Designing an antibody Fv against an NHLP leader peptide family natural product

The target is an NHLP leader peptide family natural product from Paenibacillus.

Target sequence: MITVPSDRENELREQVIEKAWADSAFRLHLLTDPKAAILKEFGIDIPAEFNLKVLEETDDTFYLVLPKKPDDKDSLTSQVCVPRW

Starting Fv, with each chain numbered sequentially: VH: EVQLQESGPSLVKPSQTLSLTCSVTGDSVTFFKSSWIRKFPGNKLEYMGYIMFNGDTYYHPSLKSRISITRDTSKNQYYLQLNSVTTEDTATYYCARDNLYYWGQGTSVTVSS VL: DIVLTQSPATLSVTPGDSVSLSCRASQSISKNLHWYQQKSHESPRLLIKYATLRASGIPSRFSGSGSGTDFTLSINSVETEDFGMYFCQQNYDSPYTFGGGTKLEIK

Co-folded model of the target and the binder:
């Protein structure tokens, strides 16, 4: 499986994280309603068919993110790349 | 890579409308906020306003009665109109995107008879 | 409007000197303060994001500090290509505003 994030999606992700570190009101909004926070701050509409979860790591908690396993039937002709935010 | 290029007249007469174009490559004009900034003689910078993905605009209060920012998504361009210009509008005009991460080259506009 | 006051207005230095440029906000803006460099006949170039984060491709001799109302851009060992105008800019609240600039010039 190949994950190929676009440079623009990576740049948006970086800007969201940097703003969250710099601005506690934005960070709170992002954790509670991430699509609305991103829309308000950056003017970016994340399509309704996608769900966005924002997780904040702590000193003793980190996350291993498992991508969706390719289906063997899908692997016959395609694979699914999930946008990274 | 995101690239921005301003175009338009370098000389405008007082009371006329200043019209500028920003051509965007490497990104959709609807993906981020698309902004206009100007720099006056004497190095003062002013954030003039922006347009969002849905067409909503924000304008600096001092310009609100004279400014319009629009876009054409099919050409991947956005535009500045500034009505009823005076010599005080003489400046270098920049387009910028991503909360001012990417800037155009700038275009010098003189308002003079 | 949030007023950003930069000082000094002009800073004359010799290459190799280390300098600090000040930006003060009329109210707290958290870390929503960004630094730009503009050389003659060029567009502004982003140096520092969110008070402390260097933008991509910016040399490590540039660093930023501060939070709230007082912010500093530091240039360790100024090089000849560093001369020009430096502006701070806030995106905490509308209208977004710029400081009046500091001119860094050769002594």

All structures and outcomes described here are computed predictions, and none has been measured in the laboratory.

Design 1 combined light Ser30→Gly + Tyr50→Arg + Leu53→Ser, and predicted binding was reduced relative to the starting Fv, which remained the baseline. The mutations trimmed a CDR-L1 side chain and made CDR-L2 more polar. Neither Fv could be placed reliably on the target, so no contact explained the difference.

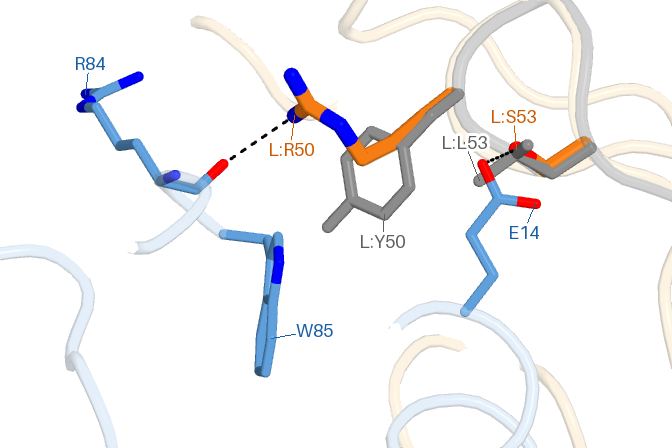
Light Tyr50→Arg + Leu53→Ser near target Glu14, Arg84 and Trp85, with the old binder overlaid on the new pose, old side chains gray, new ones orange and target residues blue. The close-ups each come from a single predicted structure, whose polar contacts are dashed; a bond that most other predictions lack is treated as absent in the text.

Design 2, heavy Phe32→Trp + light Tyr50→Arg + light Leu53→Pro, was expected to reduce affinity and was dropped. It enlarged an aromatic ring in CDR-H1 and gave CDR-L2 a positive charge and a backbone-restricting proline. The binding mode stayed uncertain.

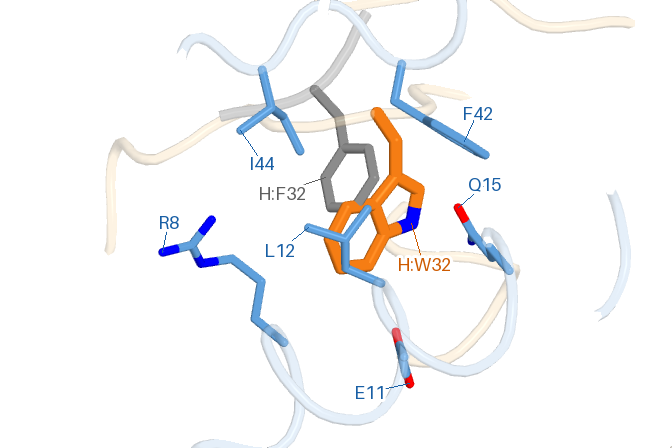
Heavy Phe32→Trp near target Arg8, Leu12 and Phe42.

Design 3 made the single mutation heavy Asp98→Arg, which reduced predicted binding and was not kept. This reversed a charge in CDR-H3, but without a dependable pose the loss could not be traced to a target residue.

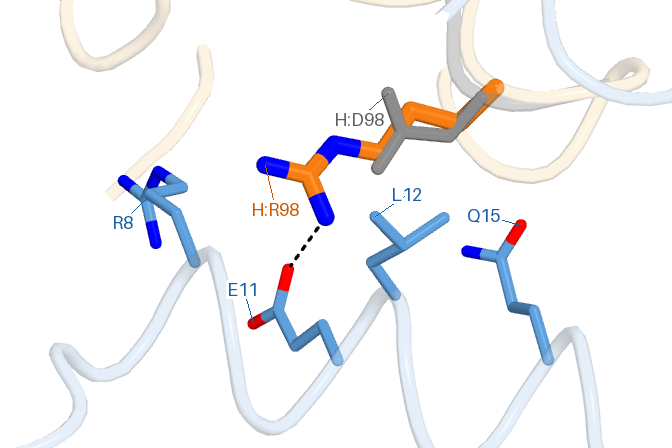
Heavy Asp98→Arg near target Arg8, Glu11 and Gln15.

Design 4 paired heavy Lys33→Asp + light Asn32→Phe. Predicted binding was reduced, and the baseline stood. One mutation flipped a CDR-H1 charge and the other replaced a CDR-L1 amide with a hydrophobic ring; no clear interface emerged.

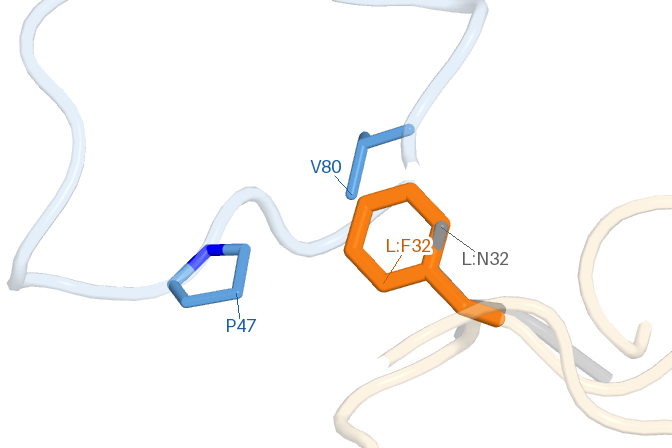
Light Asn32→Phe near target Pro47 and Val80, with the old binder overlaid on the new pose.

Design 5, heavy Arg97→Gly, was expected to reduce affinity and was set aside. Glycine at the base of CDR-H3 may have loosened the loop, although the unresolved docking offered no evidence on this.

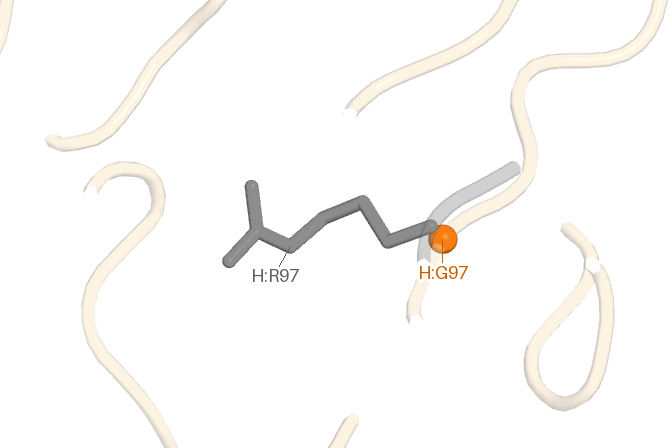
Heavy Arg97→Gly, with the old binder overlaid on the new pose and no target residue close enough to draw.

Design 6 introduced heavy Phe53→Ser + light Ser30→Tyr + light Lys49→Asn, and it was discarded because predicted binding was reduced. CDR-H2 lost a ring, CDR-L1 gained one, and the light framework lost a charge. Again the pose was too uncertain to interpret.

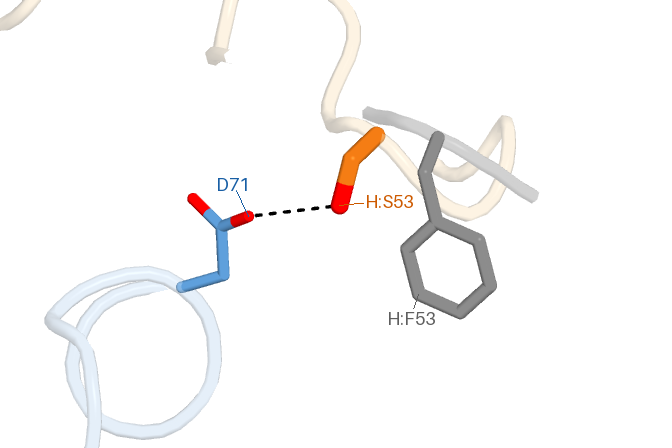
Heavy Phe53→Ser near target Asp71, with the old binder overlaid on the new pose.

Design 7 carried light Asn32→Phe alone and was expected to reduce affinity, leaving the starting Fv as the baseline. The ring was therefore unfavorable even without the heavy chain mutation of design 4, though there were no trustworthy contacts to show why.

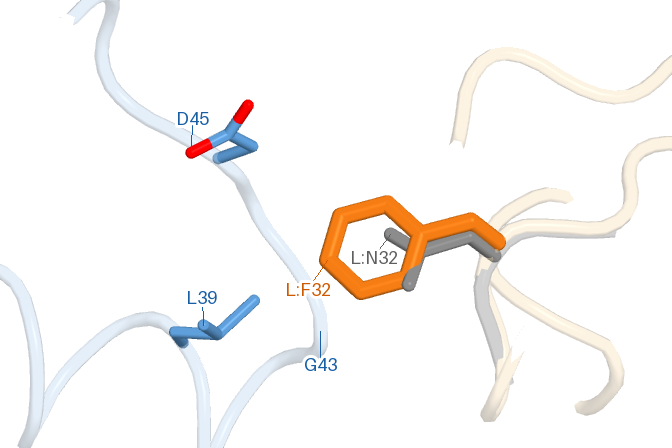
Light Asn32→Phe near target Leu39, Gly43 and Asp45, with the old binder overlaid on the new pose.

Design 8 combined heavy Phe31→Leu + light Tyr92→Lys. Predicted binding was improved, and this became the baseline. A defined pose now appeared. Heavy Leu31 in CDR-H1 nestled against target Ile2, Val4 and Leu12, a nonpolar group well suited to an aliphatic side chain. Light Lys92 in CDR-L3 formed a salt bridge with target Asp23, which a neutral tyrosine could not do. Each chain thus had a plausible anchor, but the credit could not be divided between them.

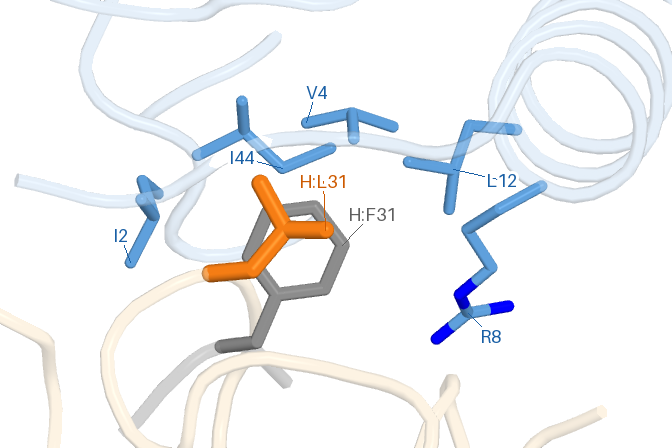
Heavy Phe31→Leu near target Ile2, Val4 and Leu12.

Design 9, heavy Lys33→Asp + heavy Phe53→Asn + light Tyr50→Leu, sharply reduced predicted binding and was dropped. In the baseline, heavy Lys33 grazed target Glu41, heavy Phe53 rested on target Asp45, and light Tyr50 covered target Glu18, Lys19 and Ala22. The variant had no reliable pose. An aspartate near Glu41 may have been repelled, and the loss of both rings probably removed useful contact surface.

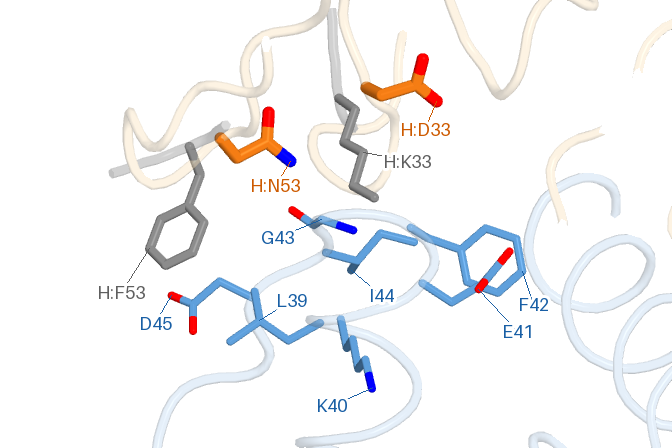
Heavy Phe53→Asn + Lys33→Asp overlaid on the earlier pose, near target Glu41, Gly43 and Asp45.

Design 10 introduced heavy Phe53→Leu + light Ser30→Arg, which was expected to reduce affinity, so design 8 remained the baseline. Heavy Leu53 gave up the contact with target Asp45 and only brushed Gly43, while heavy Leu31 gained contact with target Arg8. Light Ser30 had just reached target Ala22; its arginine replacement formed a salt bridge with target Asp23. However, light Lys92 lost its own bridge to that aspartate. The new ion pair seems to have displaced an existing one, adding little.

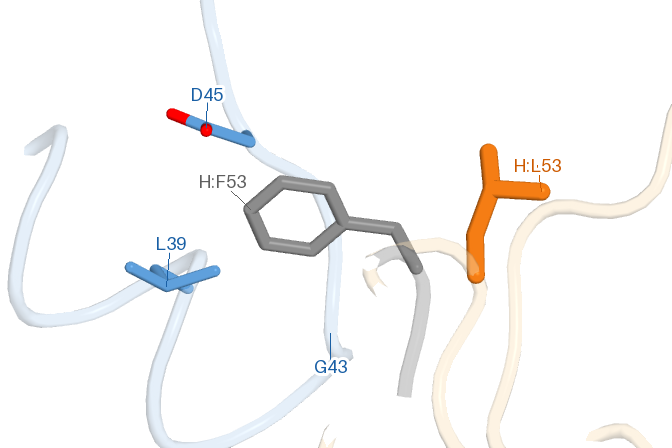
Heavy Phe53→Leu near target Leu39, Gly43 and Asp45.

Design 11 paired heavy Thr30→Arg + light Asn91→Asp. Predicted binding was reduced, and neither mutation was retained. Heavy Thr30 had lightly touched target Ile2, whereas the arginine found no lasting partner. Light Asn91 had lain at the edge of target Lys19 and Glu41, and the aspartate kept only a faint contact with Lys19. Neither new charge gained a salt bridge to offset the likely cost of shedding water.

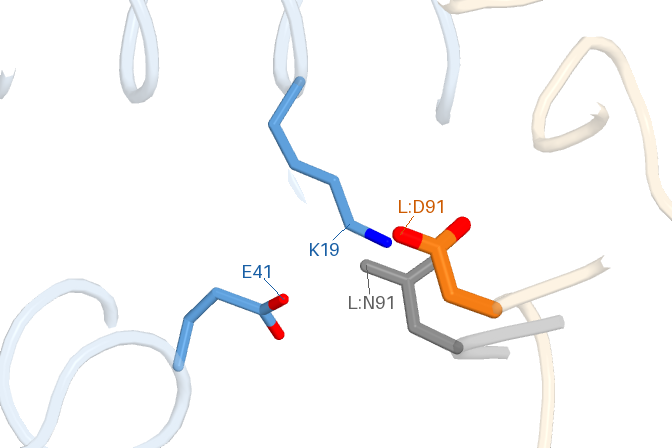
Light Asn91→Asp near target Lys19 and Glu41.

Design 12 made the single mutation light Ser30→Glu. It was expected to enhance affinity greatly and became the baseline. Where serine had merely skimmed target Ala22, the longer glutamate lay against target Asp23 and Ser24 and hydrogen-bonded to both the backbone and the side chain of Ser24. This put a negative charge close to Asp23, which would normally be unfavorable. The hydrogen bonds apparently outweighed that repulsion, perhaps helped by light Lys92 neutralizing Asp23. Choosing by charge alone would have missed this mutation.

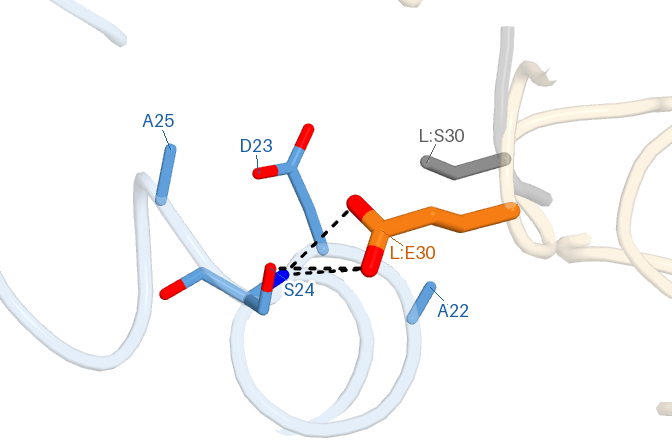
Light Ser30→Glu near target Ala22, Asp23, Ser24 and Ala25.

Design 13 combined heavy Met52→Leu + Phe53→Val + Tyr102→Gln. Predicted binding was improved, and all three were carried into the new baseline. Heavy Met52 had contacted target Gly43, and leucine extended that contact to Phe42. Heavy Val53 left target Asp45, the partner of the old phenylalanine, to sit against Phe42 and Ile44, with a main-chain hydrogen bond to Phe42. Compact hydrophobic side chains may have let CDR-H2 settle closer to this helix end and the loop after it. Heavy Gln102 made no persistent contact, where tyrosine had grazed target Arg8 and Glu11.

The rest of the heavy chain adjusted as well. Its Leu31 gained a backbone hydrogen bond to target Arg8, its Asn54 met target Gly43, and its Asp98 met target Gln15. In exchange, heavy Asp27 lost a salt bridge to target Arg8, heavy Phe32 left target Leu12, and heavy Lys33 lost a hydrogen bond to the target Glu41 backbone. The gain belonged to the mutations as a set.

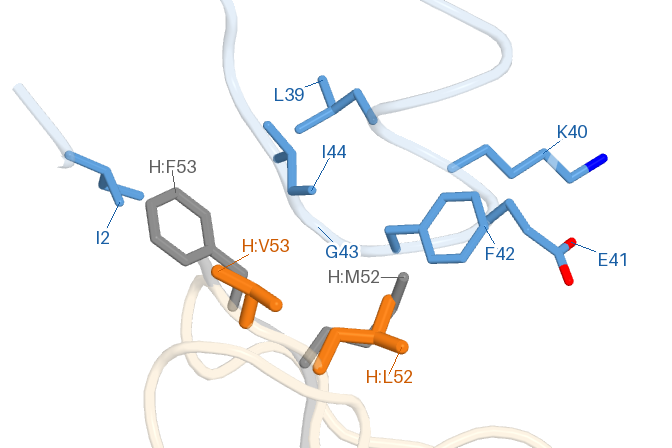
Heavy Met52→Leu + Phe53→Val near target Phe42, Gly43 and Ile44.

Design 14, heavy Leu31→Trp + light Asn32→Arg + light Tyr50→Lys, was expected to reduce affinity severely and was discarded. Heavy Leu31 had fitted against target Pro5 and Arg8, light Asn32 had hydrogen-bonded to target Asp23, and light Tyr50 had spanned target Glu18, Lys19 and Ala22. With all three replaced, the complex was no longer well defined. Tryptophan and arginine may have been too large for their sites, and lysine lacked the flat face of tyrosine.

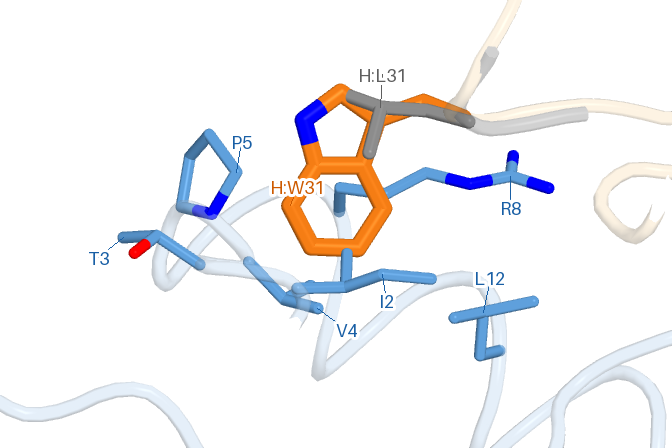
Heavy Leu31→Trp overlaid on the earlier pose, near target Pro5, Arg8 and Leu12.

Design 15 introduced heavy Leu52→Tyr + Asn54→Thr + Asn99→Leu. Predicted binding was reduced, and the baseline held. Heavy Tyr52 kept target Gly43 and reached Lys40, hydrogen-bonding to its backbone, but left Phe42. Heavy Thr54 only skirted target Leu39 and Asp45, without the main-chain hydrogen bond that asparagine had made to Gly43. Heavy Leu99 traded a marginal contact with target Glu41 for one with Gln15.

Heavy Asp27 and Lys33 recovered their earlier interactions, but heavy Val53 lost its backbone bond to target Phe42, and heavy Leu31 and Asp98 lost their hydrogen bond and salt bridge to target Arg8. This suggested that the close backbone pairing of CDR-H2 was worth more than the contacts that replaced it.

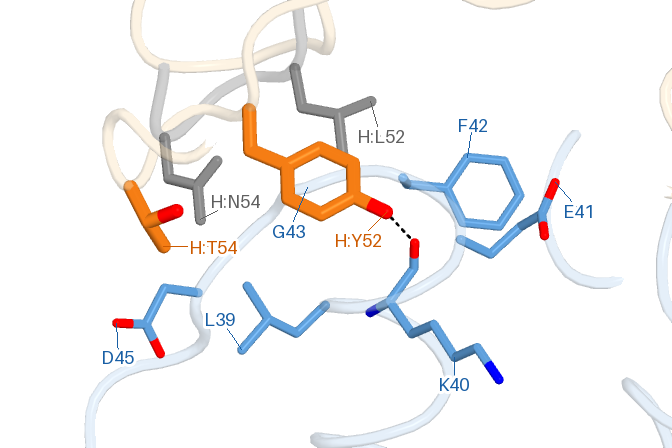
Heavy Leu52→Tyr + Asn54→Thr near target Lys40, Phe42 and Gly43.

Design 16 combined heavy Leu52→Asn + heavy Asn99→Leu + light Glu30→Ser. It greatly reduced predicted binding and was not kept. Heavy Leu52 had rested on target Phe42 and Gly43, heavy Asn99 had hardly reached target Glu41, and light Glu30 had held target Ser24. No dependable pose remained. Undoing the glutamate of design 12 probably contributed, and a polar amide beside Phe42 may have added to the loss.

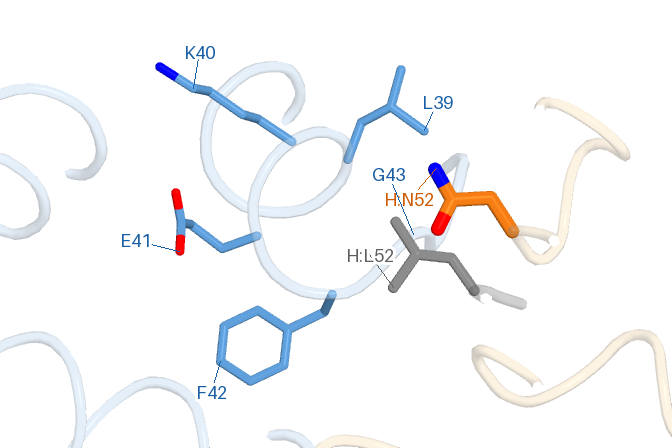
Heavy Leu52→Asn near target Glu41, Phe42 and Gly43.

Design 17, light Glu30→Arg + Asn32→Leu + Leu53→Phe, was expected to reduce affinity substantially and was dropped. Light Arg30 abandoned the hydrogen bonds to target Ser24 and paired with target Asp23, while light Lys92 lost its salt bridge, as in design 10. Light Leu32 still touched Asp23 but could not hydrogen-bond as asparagine had. Light Phe53 contacted target Trp21, where leucine had contacted Glu18. In addition, light Lys31 lost its main-chain bond to target Ala22, and heavy Asp27 came near the like charge of target Glu11. Most of the CDR-L1 hydrogen-bond network was gone, which probably explains much of the decline.

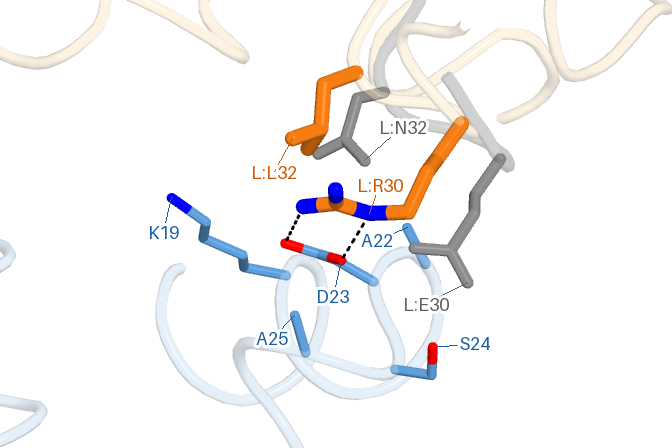
Light Glu30→Arg + Asn32→Leu near target Ala22, Asp23 and Ser24.

Design 18 paired heavy Arg97→Phe + light Lys49→Asp. Predicted binding was strongly reduced, and the baseline stayed. Heavy Arg97 had sat near the like charge of target Arg8, and light Lys49 had formed a salt bridge with target Glu18. The variant could not be docked with confidence. Aspartate probably turned the attraction to Glu18 into repulsion. Heavy Arg97 may also support CDR-H3 despite its awkward neighbor, consistent with design 5.

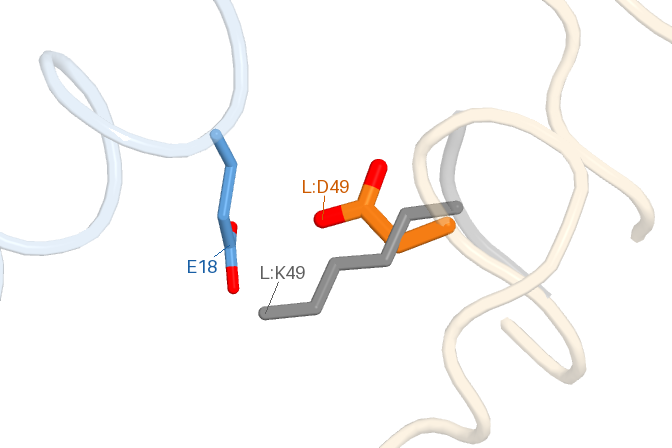
Light Lys49→Asp overlaid on the earlier pose, near target Glu18.

Design 13 was the best overall, with a confidently modelled interface and predicted binding greatly improved over the start. It carried heavy Phe31→Leu + Met52→Leu + Phe53→Val + Tyr102→Gln and light Ser30→Glu + Tyr92→Lys.

Final sequence: VH: EVQLQESGPSLVKPSQTLSLTCSVTGDSVTLFKSSWIRKFPGNKLEYMGYILVNGDTYYHPSLKSRISITRDTSKNQYYLQLNSVTTEDTATYYCARDNLYQWGQGTSVTVSS VL: DIVLTQSPATLSVTPGDSVSLSCRASQSIEKNLHWYQQKSHESPRLLIKYATLRASGIPSRFSGSGSGTDFTLSINSVETEDFGMYFCQQNKDSPYTFGGGTKLEIK

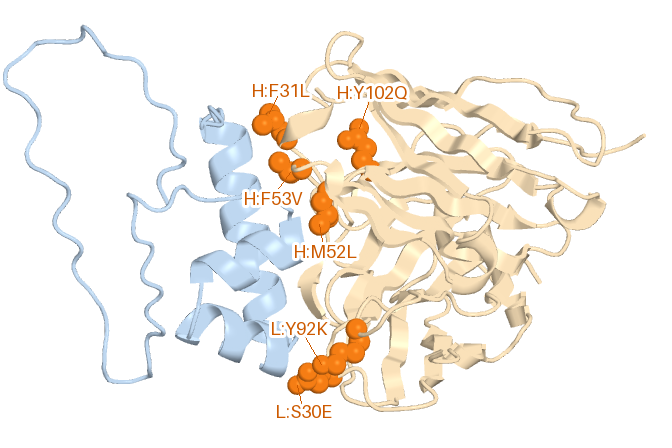
The whole final complex, with the target pale blue, the binder pale orange and side chains that differ from the start as orange spheres.

On the light chain, the predictions favor a polar grip on target Ala22, Asp23 and Ser24. Glu30, the only gain isolated by a single mutation, accepts hydrogen bonds from Ser24; Lys31 pairs its backbone with Ala22; and Asn32 and Lys92 meet Asp23 with an amide and a positive charge. Along the preceding target helix, they favor positive light Lys49 for Glu18, aromatic light Tyr50 across Glu18, Lys19 and Ala22, and aliphatic light Leu53 beside Glu18.

On the heavy chain, they favor modest hydrophobic side chains: Leu31 against target Pro5 and Arg8, and Leu52 and Val53 at target Phe42, Gly43 and Ile44, where heavy Val53 and Asn54 pair backbone to backbone with the target. Acidic heavy Asp98 engages target Arg8 and Gln15, and heavy Tyr101 also rests on Gln15.

The predictions disfavor a hydrophobic ring at light 32 and the loss of heavy Arg97 or Asp98. On the weaker evidence of combined mutations, they also disfavor an arginine at light 30 competing for target Asp23, an acid at light 49, the removal of light Tyr50, and large rings at heavy 31 or 52.